# Mutating an antibody Fv against a Micrococcales response regulator transcription factor

Target: MPSPAAAPAGVTEREWEVAQLIAQGLTNAEIAQQLYLSMPTIKTHTSRLFDKLGVTNRVQLAIRVLELSET

Starting heavy (HC) and light (LC) chains, each numbered sequentially: VH: EVQLQQSGPELVKPGASVKMSCKASGYTFTAHSMHWVKQKPGQGLEWIGYIITFNGKIKYNEKFKGKATLTSDKSSSTAYMELSSLASEDSAVYYCARRAGPRGFDYWGQGTLVTVSA VL: NIMMTQSPSSLAVSAGEKVTMSCKSSQSLYDSDWKENFLAWYQQKPGQSPKLLIYWASTRESGVPDRFTGSGSGTDFTLTISSVQAEDLAVYYCHQNEDLNTFGGGTKLEIK

Predicted starting complex, target first:
Amino acid sequence: MPSPAAAPAGVTEREWEVAQLIAQGLTNAEIAQQLYLSMPTIKTHTSRLFDKLGVTNRVQLAIRVLELSET
Amino acid sequence: EVQLQQSGPELVKPGASVKMSCKASGYTFTAHSMHWVKQKPGQGLEWIGYIITFNGKIKYNEKFKGKATLTSDKSSSTAYMELSSLASEDSAVYYCARRAGPRGFDYWGQGTLVTVSA
Amino acid sequence: NIMMTQSPSSLAVSAGEKVTMSCKSSQSLYDSDWKENFLAWYQQKPGQSPKLLIYWASTRESGVPDRFTGSGSGTDFTLTISSVQAEDLAVYYCHQNEDLNTFGGGTKLEIK
Repeated sequence: MPSPAAAPAGVTEREWEVAQLIAQGLTNAEIAQQLYLSMPTIKTHTSRLFDKLGVTNRVQLAIRVLELSET
Repeated sequence: EVQLQQSGPELVKPGASVKMSCKASGYTFTAHSMHWVKQKPGQGLEWIGYIITFNGKIKYNEKFKGKATLTSDKSSSTAYMELSSLASEDSAVYYCARRAGPRGFDYWGQGTLVTVSA
Repeated sequence: NIMMTQSPSSLAVSAGEKVTMSCKSSQSLYDSDWKENFLAWYQQKPGQSPKLLIYWASTRESGVPDRFTGSGSGTDFTLTISSVQAEDLAVYYCHQNEDLNTFGGGTKLEIK
């Protein structure tokens, strides 16, 4: 099984997968295609990620994910 | 320092296949998707597809479905592209390029020249 | 499928002159998730790989000289070089990454 950097504490594996795709610059439509998820589900994951990672927008989320992936 | 080192030039016959490599260093390989771009001599740039390196998922330009096959190996930080059923129109320089999140392709390999000749 | 059209295909200018080149897309490149125009510009000098100059239509990549300016939004974009230098001899490509990836046909710049 492909193993990216481990999800931060409190972040589910699916949330972390979405976060990593966001950090790679994908749009919600592209993420939906890649993961076979609905747009509402991706928006829910994104909202939860904002809370859990202490960020307020998609650019901040992408930066935080890249920082966490460099450890 | 970020580097993408591509494999050397290939001289191949029509109908053959070639597999080229793009070895990444200087960054976390699984944090950035890898893209491939074709450039025929004296011509423009044409996007082939990408691979998402942390999960292996792929997207192709429809034009290259069946022609190109993308893979990667996280343990060696290397992305691969195989071109099948080679014909003269496949003669080109092939680049790998790293996507910088939502920004574009910030680092490119030096290119792999593929020459298809009878 | 987003089509990208660059003009002119080539031009030649003297060092110190201002150059403007155009890139037009068949659909808007504004992305509502990222709230940016997904348009980038690359410079490819003879014998070299492309180099990222501008992303998000108008943001210069680190290390890119101020003489390079990107502008435009939606479907119409412009790259301007305010005072062309000899080392700016290259082909310039625009690139959309809003829906897959498409490059324009390029604008070849020569310095007289």

None of these antibodies was made or assayed, so every structure and binding effect here is a prediction.

## Trial 1

HC H32->F replaced a CDR-H1 histidine that only grazed target Q24 and L66. Predicted affinity increased, and this variant became the reference. The phenylalanine packed against L66, probably because a nonpolar ring suits a leucine neighbor.

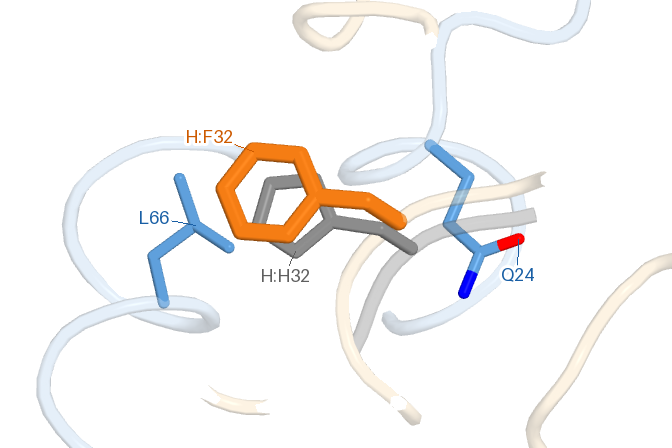
HC H32->F near target Q24 and L66, with the old side chain gray, the new one orange and target residues blue. Here and below, any dashes link polar atoms that lie close in one sampled model; the description keeps to bonds found in a majority of the models.

## Trial 2

HC R99->K, G101->K and P102->A altered CDR-H3 around target G25, whose backbone R99 hydrogen-bonded. LC W34->Y replaced a CDR-L1 tryptophan that packed against target I22, G25, R58, V59 and A62 and bonded to the G25 and L26 backbone. Predicted affinity fell sharply, and no reliable binding geometry emerged. Disturbing both chains' hold on this loop may have been responsible.

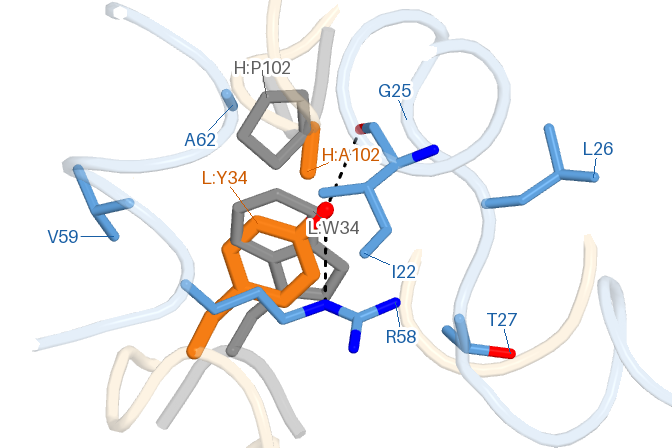
LC W34->Y and HC P102->A near target I22, G25, L26, R58, V59 and A62.

## Trial 3

This trial combined HC S33->Q, I52->S and K59->Q with LC E36->K. HC S33 had brushed target Q24, I52 had packed against L21 and Q34, and K59 had skimmed Q33 and Q34. LC E36 had no lasting contact. The variant outperformed the reference in silico and replaced it.

HC Q33 now packed against target Q24 and HC S52 hydrogen-bonded to it, while HC Q59 made no steady contact and LC K36 grazed target V59. HC N55 took over from Y50 in bonding to target Q34, and HC F54 stopped packing on Q24. LC D33 and W56 gained packing on target T27 and V59, respectively. Surrounding Q24 with polar side chains plausibly helped, though this trial alone could not apportion credit.

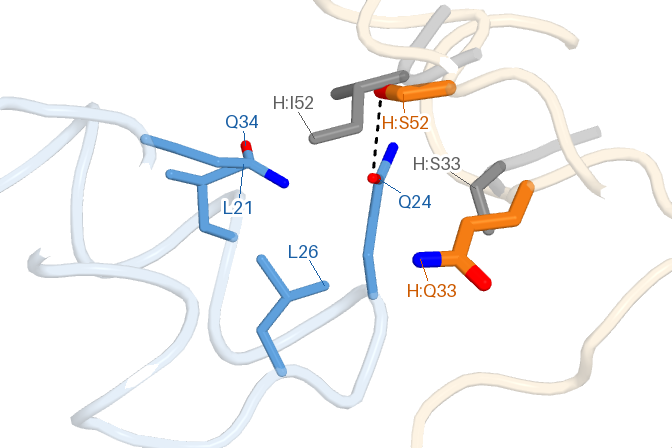
HC I52->S and S33->Q near target L21, Q24, L26 and Q34.

## Trial 4

HC F32->M, Y50->K, F54->H and K57->R were made together. F32 had rested on target L66, F54 on S3, E17, Q20 and L21, and K57 on Q34, which Y50 grazed. The set was predicted to weaken binding greatly. The complex could not be modelled confidently, leaving the responsible mutation unknown.

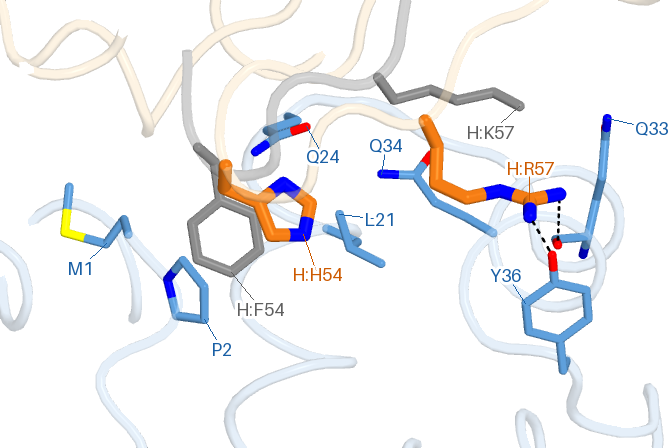
HC F54->H and K57->R near target L21, Q24, Q33 and Q34.

## Trial 5

LC K36->E restored the original glutamate in place of a lysine lying lightly against target V59. Predicted affinity decreased. Glutamate made no steady contact, so lysine seemed the better residue, although its faint touch hardly explained the difference.

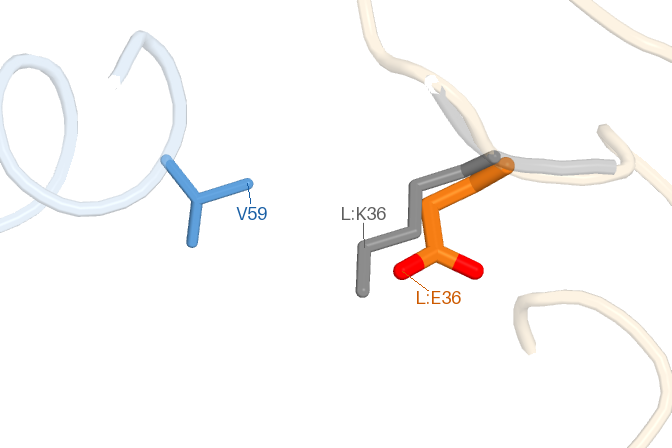
LC K36->E near target V59.

## Trial 6

HC T28->V and F54->Q accompanied LC D33->S and W34->I. HC T28 had brushed target S69 and E70, and F54 had covered the patch around Q20. LC D33 had hydrogen-bonded to target N28 and packed against T27 and R58, while W34 lay between G25 and V59. The variant underperformed badly in silico and had no dependable placement. One possible cause was that isoleucine can supply neither tryptophan's broad face nor its hydrogen-bond donor.

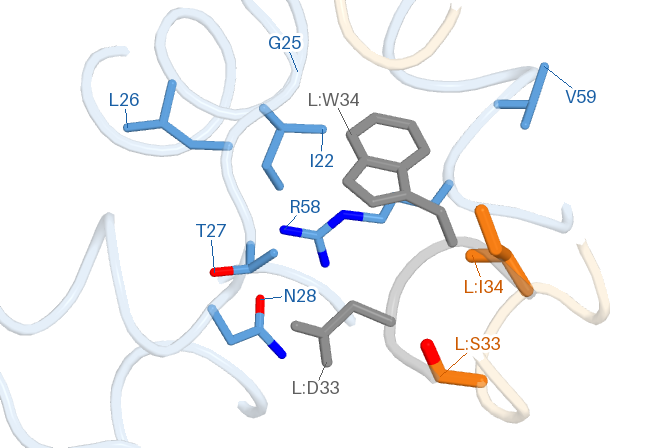
LC W34->I and D33->S, laid onto the reference pose, near target G25, L26, N28, R58 and V59.

## Trial 7

HC T28->N, F32->W and R99->H, with LC D33->T, changed residues facing target S69, L66, G25 and N28, respectively. Predicted affinity dropped steeply, and the binding mode was unresolved. Losing the hydrogen bonds of HC R99 and LC D33 may have contributed.

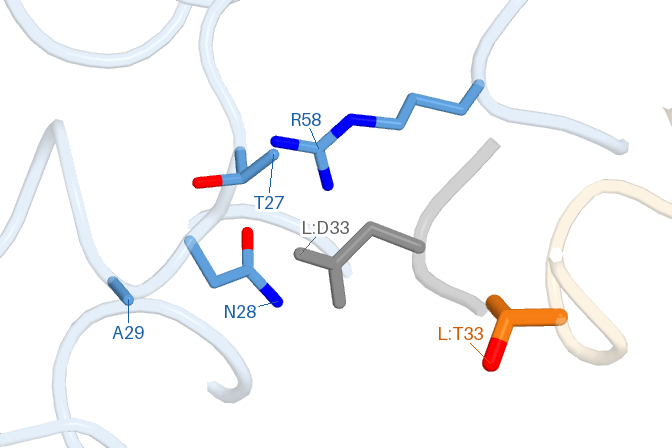
LC D33->T, laid onto the reference pose, near target T27, N28, A29 and R58.

## Trial 8

HC N55->Y replaced the CDR-H2 asparagine that hydrogen-bonded to target Q34. It was predicted to weaken binding substantially. Tyrosine bonded to target E17 and packed against L21, Q34 and L35, while HC F54 lost its E17 packing. The added contacts apparently could not make up for a compact amide paired with Q34.

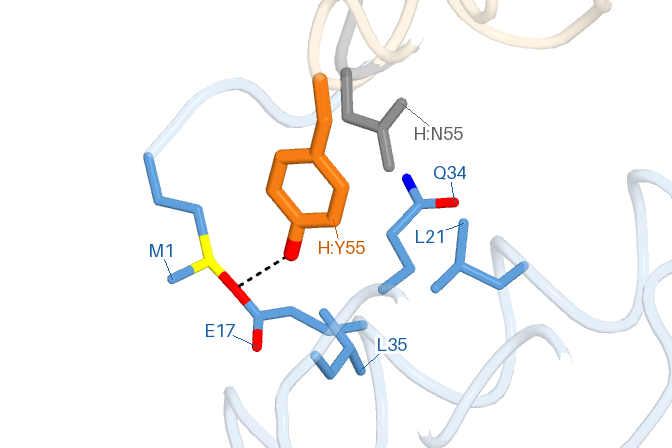
HC N55->Y near target E17, L21, Q34 and L35.

## Trial 9

HC F32->N, F54->S, K57->H and P102->Q replaced side chains packed against target L66, the Q20 patch, Q34 and G25, respectively. The combination fell far behind the reference in silico and yielded no trustworthy complex. Trading so much nonpolar surface for polar groups was a likely cause.

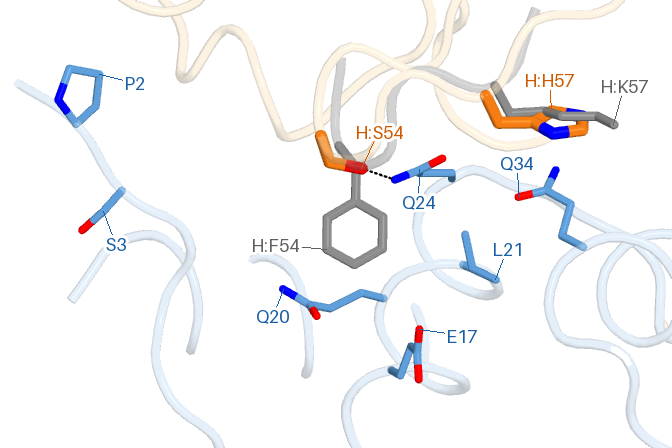
HC F54->S and K57->H near target S3, E17, Q20, L21 and Q34.

## Trial 10

HC R99->S alone shortened the side chain that lay against target G25 and bonded to its backbone. A large decrease in predicted affinity followed. The antibody bound in a different orientation, with serine hydrogen-bonding to target Y36. Arginine's reach to the loop backbone therefore appeared to anchor the original pose.

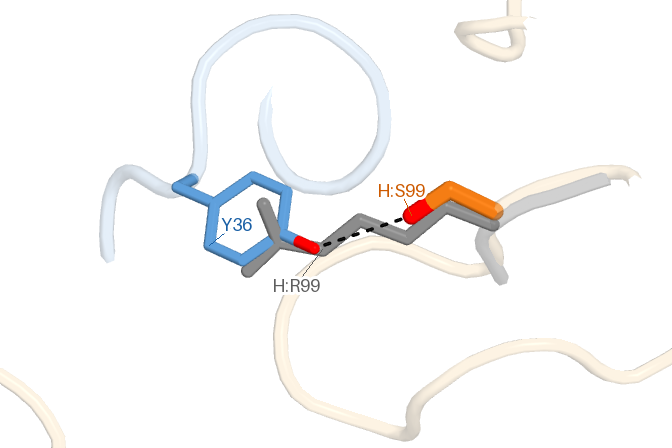
HC R99->S near target Y36, with the old binder laid onto the new pose.

## Trial 11

HC Q33->Y put an aromatic ring where glutamine had packed against target Q24. Predicted affinity decreased markedly. Tyrosine still packed there, and the backbones of HC Y33 and A31 gained hydrogen bonds to Q24. However, HC T30 and S52 lost theirs, and HC F54 left target L21. The ring probably crowded a closely fitted polar site.

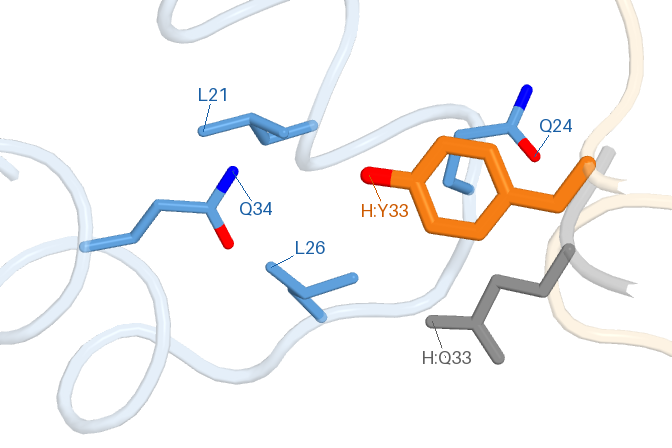
HC Q33->Y near target L21, Q24, L26 and Q34.

## Trial 12

HC A31->S and S52->R were combined with LC D31->N and K36->E. HC S52 had hydrogen-bonded to target Q24. The others had touched only lightly: HC A31 at target Q24 and L66, LC D31 at T27, and LC K36 at V59. The variant was predicted to weaken binding severely, and its position on the target was uncertain. LC K36->E had already been unfavorable alone, and arginine may have been too large beside Q24.

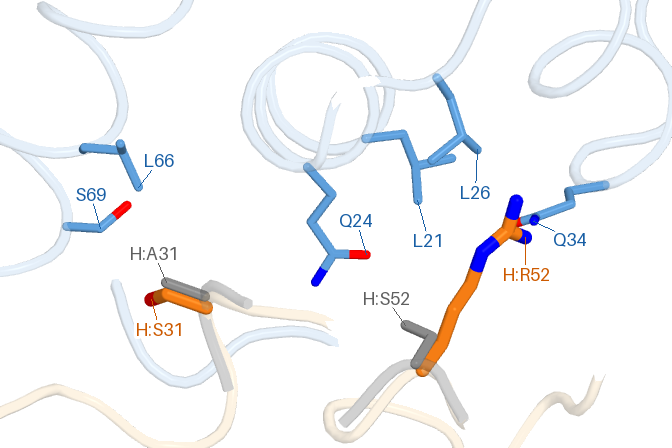
HC A31->S and S52->R, laid onto the reference pose, near target L21, Q24, Q34 and L66.

## Trial 13

HC F54->L exchanged the ring lying against target S3, E17, Q20 and L21 for a smaller aliphatic side chain. It was predicted to strengthen binding and became the reference. Leucine kept Q20 and picked up target P4, but gave up the rest. It may have fitted better while staying nonpolar, though the contacts alone did not account for the gain.

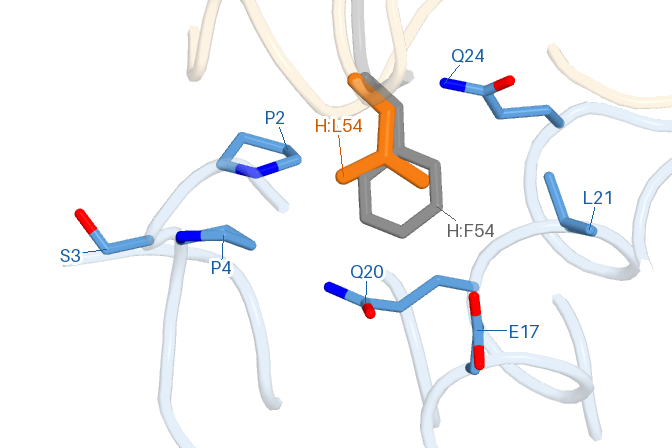
HC F54->L near target S3, P4, E17, Q20 and L21.

## Trial 14

HC Q33->S returned the glutamine packed against target Q24 to the starting serine. Predicted affinity fell a long way. Serine scarcely reached Q24, and neither a new bond from HC T28 to the target S69 backbone nor HC L54 packing on target L21 compensated. Glutamine seemed to fill a space that serine left open and tyrosine overfilled.

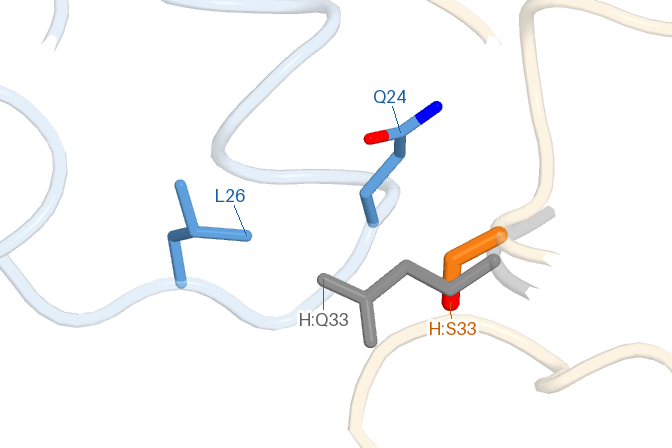
HC Q33->S near target Q24 and L26.

## Trial 15

LC F38->W enlarged a CDR-L1 ring that just touched target G25. It underperformed by a wide margin in silico, with no convincing bound arrangement. There may have been too little room for an indole beside the target loop.

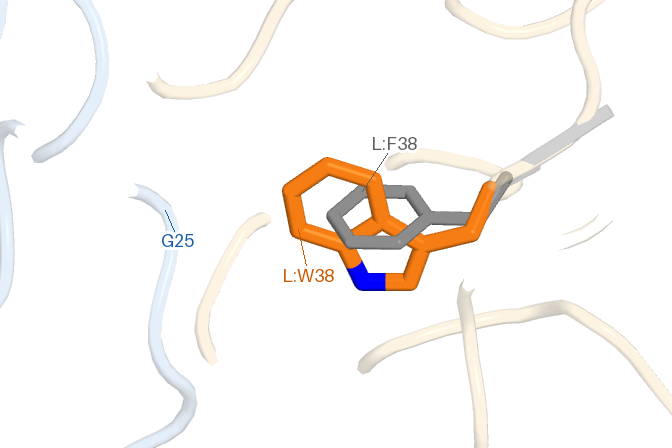
LC F38->W near target G25.

## Trial 16

HC F32->H, Q33->I and G101->L were joined by LC F38->K. HC F32 and Q33 had packed against target L66 and Q24, HC G101 had skimmed A23, Q24 and G25, and LC F38 had grazed G25. Predicted affinity decreased greatly.

HC H32 and I33 retained that packing, HC L101 reached target A62, and LC K38 brushed G25 and T27. HC R99 left target G25 and bonded to the Q24 backbone instead. That shift may have mattered, as may reversing the first trial's mutation, but the effects could not be separated.

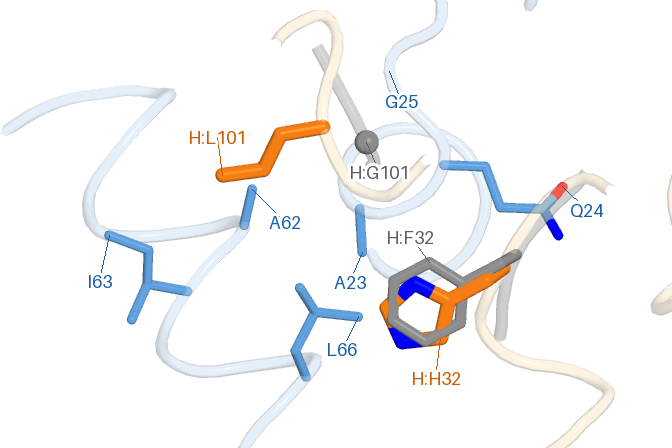
HC G101->L and F32->H near target A23, Q24, G25, A62 and L66.

## The final design and what the target wants

The best design came from trial 13 and carried HC H32->F, S33->Q, I52->S, F54->L and K59->Q, plus LC E36->K. It far outperformed the starting antibody in silico, with a confidently modelled interface.

Final sequences: VH: EVQLQQSGPELVKPGASVKMSCKASGYTFTAFQMHWVKQKPGQGLEWIGYISTLNGKIQYNEKFKGKATLTSDKSSSTAYMELSSLASEDSAVYYCARRAGPRGFDYWGQGTLVTVSA VL: NIMMTQSPSSLAVSAGEKVTMSCKSSQSLYDSDWKKNFLAWYQQKPGQSPKLLIYWASTRESGVPDRFTGSGSGTDFTLTISSVQAEDLAVYYCHQNEDLNTFGGGTKLEIK

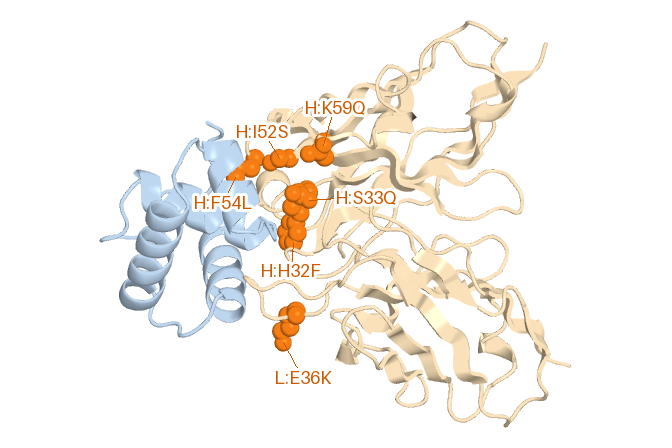
The final complex, with the target pale blue, the binder pale orange and side chains that differ from the start as orange spheres.

The predictions favored a close polar fit around target Q24: a mid-sized glutamine at HC 33, with hydrogen bonds from HC S52 and the HC T30 backbone. Target Q34 suited the small amide of HC N55, with HC K57 packed alongside. The neighboring target loop called for a long hydrogen-bond donor, HC R99, at the G25 backbone.

Nonpolar side chains were favored on the flanks, with HC F32 on target L66 and HC L54 on P4 and Q20. At LC 36, lysine was preferred to glutamate. LC W34 spanned the target loop and the helix bearing V59, LC D33 bonded to target N28, and HC P102 covered G25. These last three were changed only alongside other mutations, so their individual importance remained an inference.

The predictions argued against shortening HC Q33 or R99 to serine, and against larger aromatic side chains at HC 33, HC 55 or LC 38, even where these added contacts.